# A minibinder against a TatD DNase family protein

The target is a TatD DNase family protein from Bacteroidota.

Target sequence: MLIDTHSHIYLPEFDDDRLDVIARAKATDIRHIILPNVDKETLEPMWNLEVMDQAYFHAAIGLHPTSVNANYRAELKWVKSELDRRYYCAIGEVGIDLYWDKTFRDEQIMAFEQQLQWAIDYQLPVIIHQRNAFEEAISSVEKYHHTGLSGIFHSFGGSEEEANRILALDNFFLGINGVVTFKNSHLADTLTQVPLNRLVLETDAPYLTPVPYRGKRNESSYLTFIAKTISEIYHTTTEEVEEITSRNALSLFSL

Starting minibinder: SIKRLLMFAKGIELMDEEELIEFFKEQLGVEFPSGSVDFEDFEGQDFDDEELELLKKFLEDFK

Structure prediction before any mutation:
């Protein structure tokens, strides 16, 4: 079986063929899709997709670091109200992004750590975004590691040293997407140092389309190409990759 | 939207140039008339100032 741990197939990019996209995902033996929120304009589509099949689609909620500004306390209050009003399988996408804008670095850290505390309080995993901010993100997570806090470093593409810092956390996984198939990526070399039982698979659809679907819109059914590339890196079968990574995701999200 | 892609798709900069050109064209309707990833190709298209700033930063790091 496969589990796509990070997908946005509720976005307008899929309005013309979303049901066909879902049918293709099911045909590849994808049994669960995790849906982190993006922005307020797409919240209703996200909820509508989850309600259509609650055994298959699982929403997550969080304040993304690129959405943090001077008004972040009001945005956090809203996230808290959502956590009290609805079931979410995870808190995310959350974290720290210092690539695009450093203006609100301290606010991002405060918002991230508040949401880590809520993950502990609600007994939910976190889905972590970091960009040019690994040290800040991992330092915040390390403050809470003794609490049973669990999660995913989403879209991991870092160094062996960064991987080792994550691996020192007992309940954290590396989220591996189509970047592993890119010829400009060094992620394959890094993964030689990472146990397969510390990975989860994701597409980040509609983005980051794996080889061989170059230039096409990504979709959850392309997770099979990611699993194949990982099987080659680990010198094992695609079936073993699928079994181990899906077991990791089932355990993480309590599915 | 181009903003949503740039903010949420960490690692998109690792696509090769030909794949990125096709992806931008097919998914976002963004053209590269020069045949390479070039910021000047965006100045003739319908982007706001924020989008252009994000694209400029992205393309500097892509190359």
């Amino acid at each position: 079986m496969l589990i796509d741990t990070h997908s946005h197939i509720y976005l307008p990019e899929f309005d013309d063929d979303r049901l066909d996209v879902i049918a293709r995902a099911k045909a590849t033996d994808i049994r669960h899709i995790i849906l982190p929120n993006v922005d307020k304009e797409t919240l209703e589509p996200m909820w509508n997709l989850e309600v259509m099949d609650q055994a298959y689609f699982h929403a997550a909620i969080g304040l993304h670091p690129t959405s943090v500004n001077a008004n972040y306390r009001a945005e956090l209050k809203w996230v808290k109200s959502e956590l009290d009003r609805r079931y979410y399988c995870a808190i995310g996408e959350v974290g720290i992004d210092l690539y695009w804008d450093k203006t609100f670095r301290d606010e991002q850290i405060m918002a991230f750590e508040q949401q880590l505390q809520w993950a502990i309080d609600y007994q939910l995993p976190v889905i972590i975004h970091q960009r040019n901010a690994f040290e800040e993100a991992i330092s915040s997570v390390e403050k809470y590691h003794h609490t049973g806090l669990s999660g995913i470093f989403h879209s991991f593409g870092g160094s062996e040293e960064e991987a080792n810092r994550i691996l020192a956390l007992d309940n954290f996984f590396l989220g591996i997407n189509g970047v592993v198939t890119f010829k400009n990526s060094h992620l394959a070399d890094t993964l030689t140092q990472v146990p397969l039982n510390r990975l989860v698979l994701e597409t980040d659809a509609p983005y980051l389309t794996p080889v061989p679907y170059r230039g096409k819109r990504n979709e959850s059914s392309y997770l099979t190409f990611i699993a194949k590339t990982i099987s080659e890196i680990y010198h094992t079968t695609t079936e073993e990759v699928e079994e181990i990574t899906s077991r990791n995701a089932l355990s993480l999200f309590s599915l | 939207s181009i903003k949503r892609l740039l903010m949420f798709a960490k690692g998109i900069e690792l696509m090769d140039e030909e794949e990125l050109i096709e992806f931008f064209k097919e998914q976002l309707g963004v053209e590269f008339p020069s045949g390479s990833v070039d910021f000047e190709d965006f100045e003739g298209q319908d982007f706001d100032d924020e989008e252009l700033e994000l694209l400029k930063k992205f393309l500097e790091d892509f190359k």

Every structure and outcome here comes from computational prediction, and no binding has been measured.

## Around the target's Y207 and R131

The first design mutates the binder from F to A at position 23, and predicted binding is essentially unchanged. In the binder's second helix, F23 lies against the target's Y207, G215 and K216, whereas alanine reaches only G215. The pose shifts, trading some first-helix contacts for others, which suggests the ring is dispensable. The starting sequence remains the baseline.

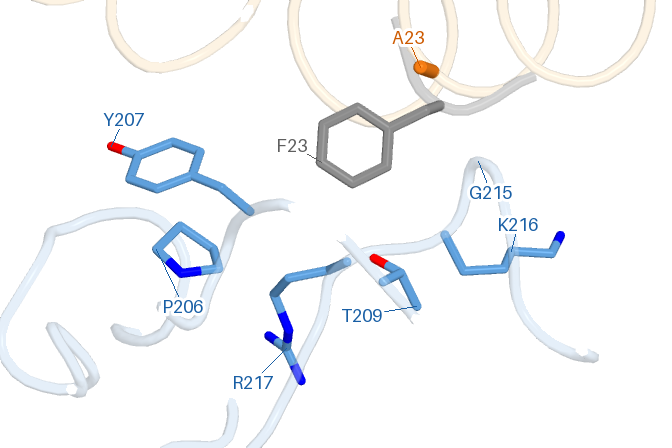
F to A at position 23 near the target's Y207, G215 and K216, with the old side chain gray, the new one orange and target residues blue. Throughout, dashed lines are the polar contacts of just the one model drawn; some don't hold up in repeat predictions, and the text doesn't count them.

Combining L to M at position 5 with K to R at position 10 makes predicted binding much weaker. In the first helix, methionine keeps leucine's contact with the target's Y207. In the following loop, arginine retains lysine's hydrogen bonds to the target's Q130 and S155 but stops packing against Q130. The binder's M15 and F23 also lose contacts. The broader arginine tip may fit poorly, though either mutation could be responsible.

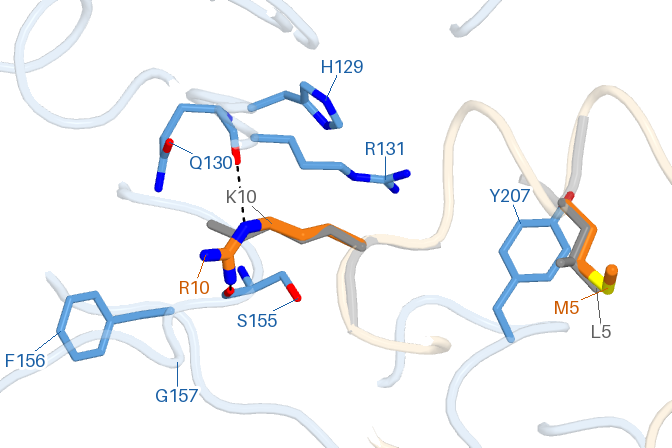
L to M at position 5 and K to R at position 10, with the target's Q130, R131, S155 and Y207.

With M to L at position 7 and E to V at position 13, predicted binding is again far weaker. In the baseline, the binder's M7 rests on the target's T66 and W100, and its loop residue E13 forms a salt bridge with R131. Valine cannot supply that charge, a plausible cost, but the variant has no reliable placement from which to judge either mutation.

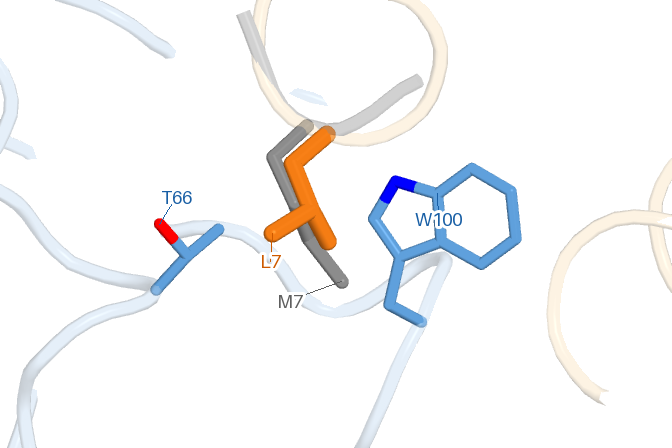
M to L at position 7, with the target's T66 and W100.

On its own, E to D at position 13 weakens predicted binding. Aspartate keeps the charge but is a carbon shorter, and the salt bridge to the target's R131 dwindles to a glancing contact. The binder's K10 also loses its backbone hydrogen bond to S155. Glutamate's length may help seat the whole loop.

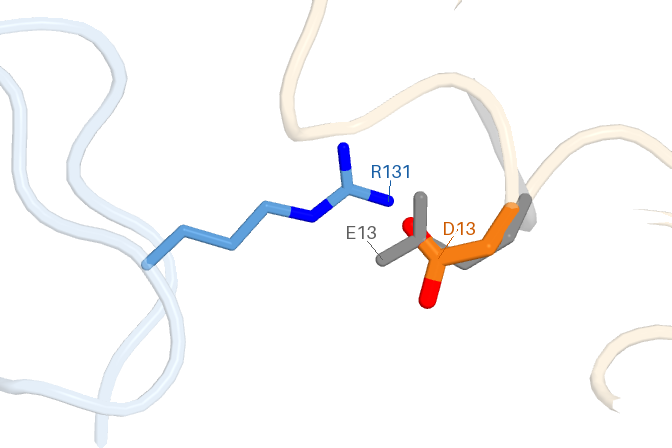
E to D at position 13, beside the target's R131.

Predicted binding is also weaker for L to Q at position 5. Glutamine still lies on the target's Y207, but a polar amide is probably a poorer partner for that ring than leucine. Farther away, the binder's M15, F23 and K57 lose packing contacts.

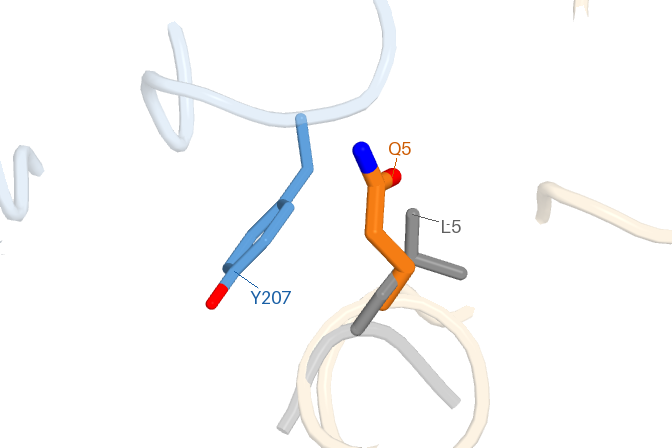
L to Q at position 5, beside the target's Y207.

## The target's V38, H64 and W100

The next design carries F to I at position 8 and L to D at position 54, and its predicted binding is much weaker. In the baseline, F8 of the first helix packs against the target's V38 and H64, while L54 of the fourth helix meets W100. The pair replaces a flat ring with a branched chain and a hydrophobic group with a charge. Either could hurt, and the complex is too uncertain to separate them.

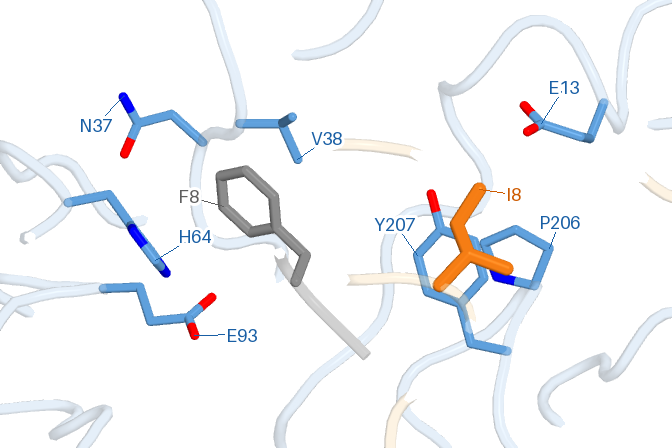
F to I at position 8, laid onto the baseline's pose, with the target's V38, H64 and E93.

Mutating only L to H at position 54 leaves predicted binding far weaker, again without a dependable pose. Both polar replacements at this position accompany a large loss, so the target's W100 probably needs a hydrophobic neighbor here. Leucine may also support the binder's own fold.

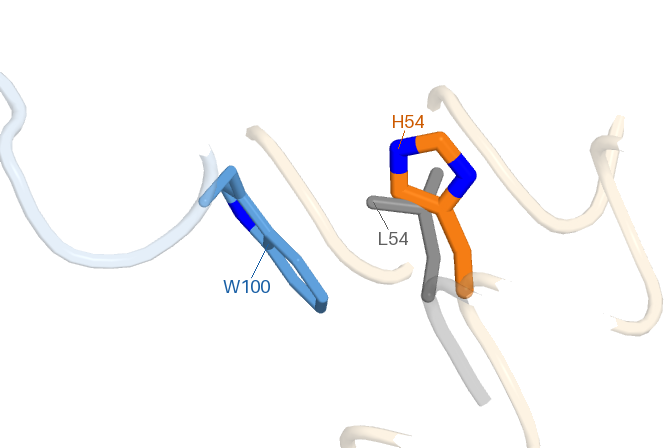
L to H at position 54, beside the target's W100.

R to Y at position 4 together with K to T at position 10 gives weaker predicted binding. In the first helix, tyrosine exchanges arginine's salt bridge to the target's D39 for a hydrogen bond, keeps L11, and touches T42 in place of V38. Threonine preserves the backbone bond to S155 but loses lysine's hold on Q130. Removing either long, positive side chain could explain the decline.

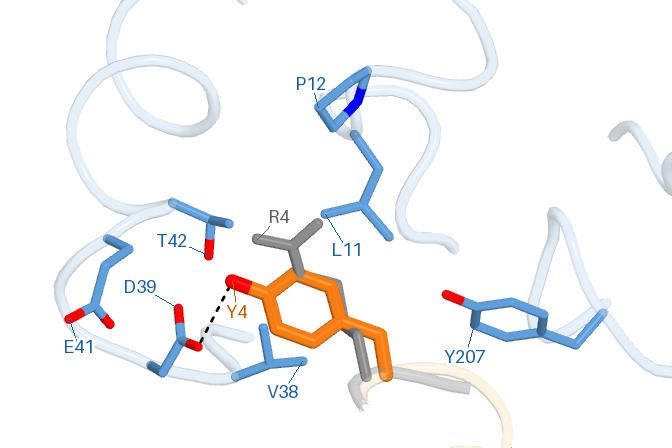
R to Y at position 4, with the target's L11, V38, D39 and T42.

For M to R at position 7, predicted binding comes out weaker. Arginine keeps methionine's contact with the target's T66 and loses the one with W100. That loss need not be the cause, since the cost may lie in fitting a long, charged side chain into a packing site.

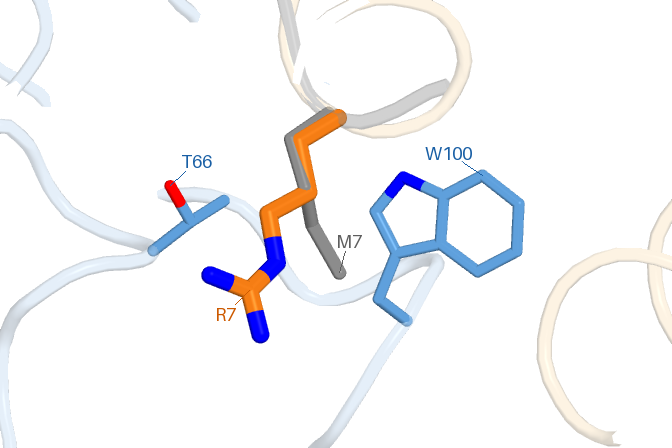
M to R at position 7, with the target's T66 and W100.

Pairing M to Q at position 7 with K to P at position 10 yields much weaker predicted binding, and the binder cannot be placed with confidence. Glutamine makes the side chain facing the target's T66 and W100 polar. Proline removes the amine that bonds to Q130, lacks a backbone NH and restricts the loop's shape. Their separate effects are unresolved.

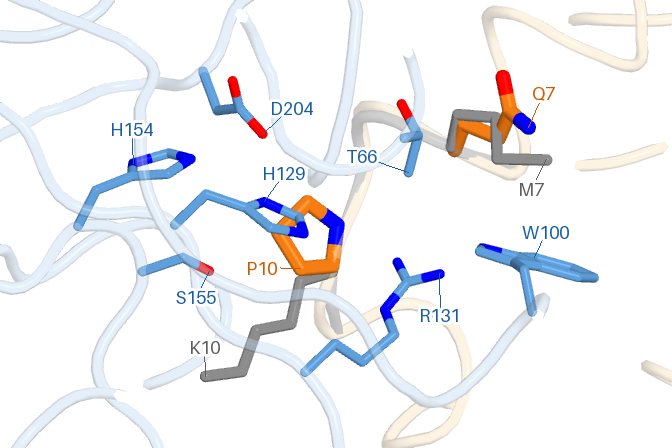
M to Q at position 7 and K to P at position 10, with the target's T66, W100, R131 and S155.

## The target's N184, Y99 and R214

Predicted binding weakens with L to Y at position 14 and D to M at position 61. Tyrosine, in the binder's loop, reaches the target's V179, but the backbone hydrogen bond to N184 disappears. Methionine, in the fourth helix, still touches Y99 without aspartate's hydrogen bond. The added bulk apparently fails to repay the lost polar contacts, though neither mutation is tested alone.

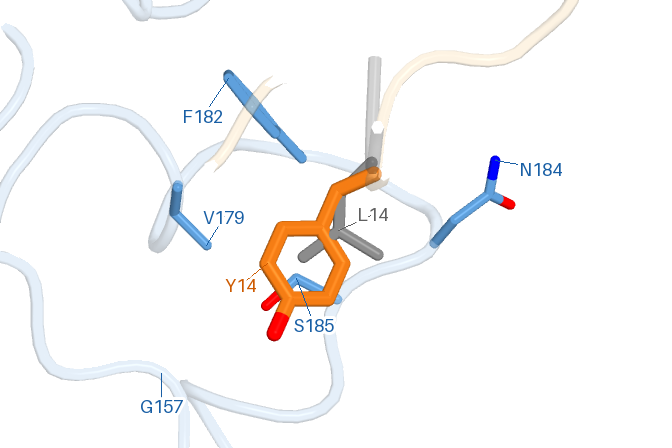
L to Y at position 14, with the target's V179, F182 and N184.

M to V at position 7 with E to D at position 19 makes predicted binding stronger, and this design becomes the baseline. Valine keeps the target's T66 and gives up W100, while the binder's L6 loses its backbone bond to W100. Aspartate, in the second helix, preserves glutamate's salt bridge to R214. The contacts do not explain the gain, and either mutation may contribute. They do show that position 7 can do without W100.

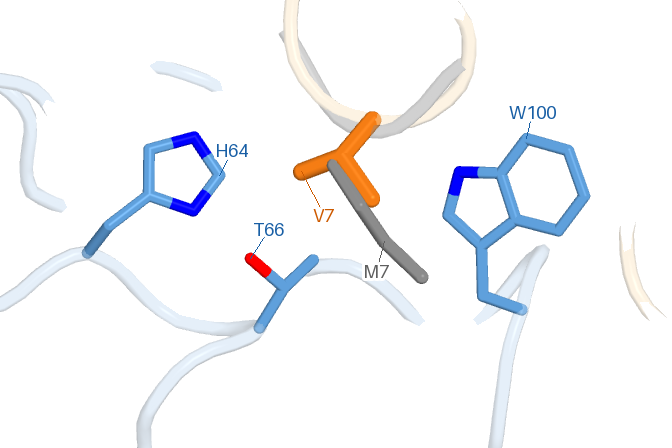
M to V at position 7, with the target's H64, T66 and W100.

Against this baseline, I to V at position 12 plus E to D at position 13 gives weaker predicted binding. Valine, like isoleucine, only grazes the target's L208, and this time aspartate keeps the salt bridge to R131. The local contacts offer no clear cause. Still, aspartate at 13 accompanies a decline in both backgrounds, so simply having the bridge may not be enough.

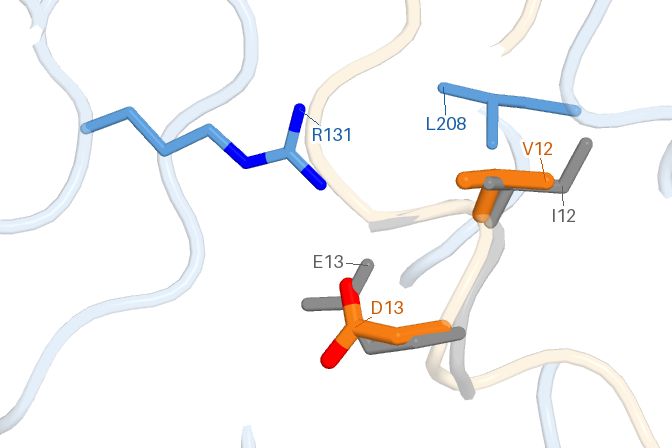
I to V at position 12 and E to D at position 13, with the target's R131 and L208.

## Between the target's R217 and E93

Q to L at position 27 strengthens predicted binding and is carried forward. Glutamine, in the second helix, touches only the target's R217. Leucine keeps that contact and adds the target's E13, P206 and Y207. The binder's E26 also meets R217, although its E22 loses a salt bridge to K216. A nonpolar side chain probably suits the nearby rings and the hydrocarbon stem of R217 better than an amide does.

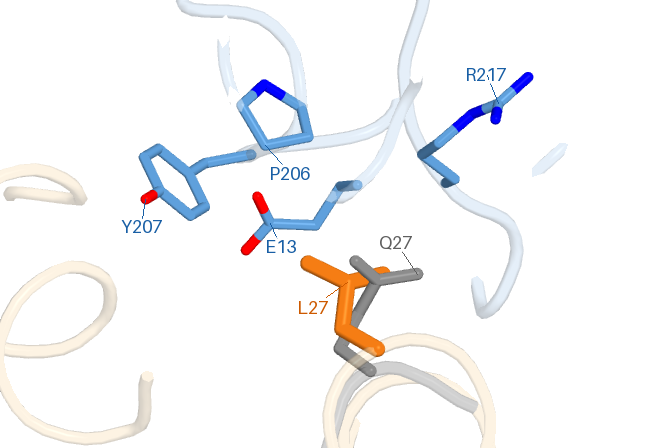
Q to L at position 27, with the target's E13, P206, Y207 and R217.

With F to H at position 8 and F to T at position 23, predicted binding is stronger than the baseline's, and both mutations are kept. Histidine preserves phenylalanine's packing against the target's V38 and H64 and adds a hydrogen bond to E93. Threonine drops Y207 and K216 and only brushes G215. The binder's E22 regains its salt bridge, while L27 loses the target's E13 and P206. A ring that can also bond to a carboxylate is an appealing explanation, especially as alanine at 23 is neutral earlier, but histidine's effect is not isolated.

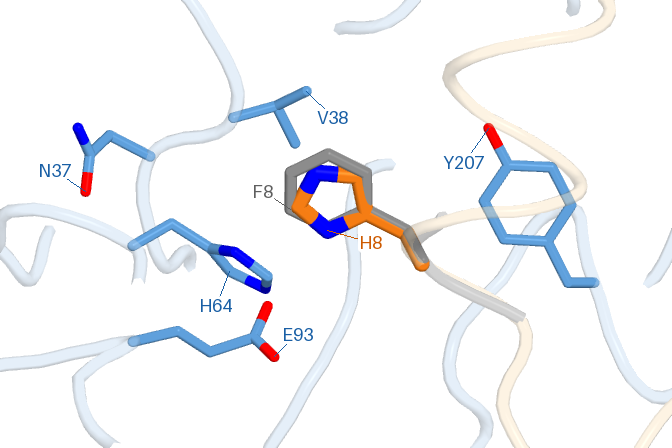
F to H at position 8, with the target's V38, H64 and E93.

## The whole interface

The best design carries V7, H8, D19, T23 and L27. Its predicted binding is much stronger than that of the starting sequence, and its interface is modelled with confidence.

Final minibinder: SIKRLLVHAKGIELMDEEDLIETFKELLGVEFPSGSVDFEDFEGQDFDDEELELLKKFLEDFK

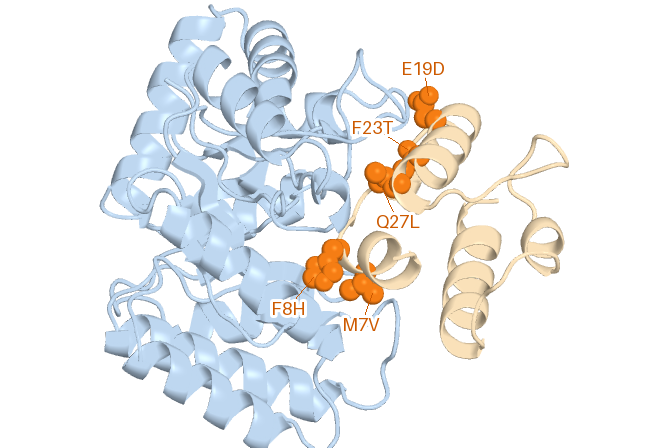
The final complex, with the target pale blue, the binder pale orange and side chains that differ from the start as orange spheres.

The predictions favor hydrophobic side chains against the target's exposed aromatics: leucine at binder positions 5 and 27 for Y207, and at 54 for W100. They also favor glutamate at 13, facing R131. With less certainty, because the evidence comes from paired mutations, they favor a small nonpolar residue at 7 beside T66 and a hydrogen-bonding ring at 8 near E93.

The best design also retains polar contacts from the binder's R4 to the target's D39, K10 to Q130 and S155, the L14 backbone to N184, D19 to R214, and D61 to Y99. Position 23 appears to need little bulk. The predictions argue against polar residues at 5 or 54, arginine at 7 and shortening the acid at 13, and they call for caution in replacing K10, since every design that does so has weaker predicted binding.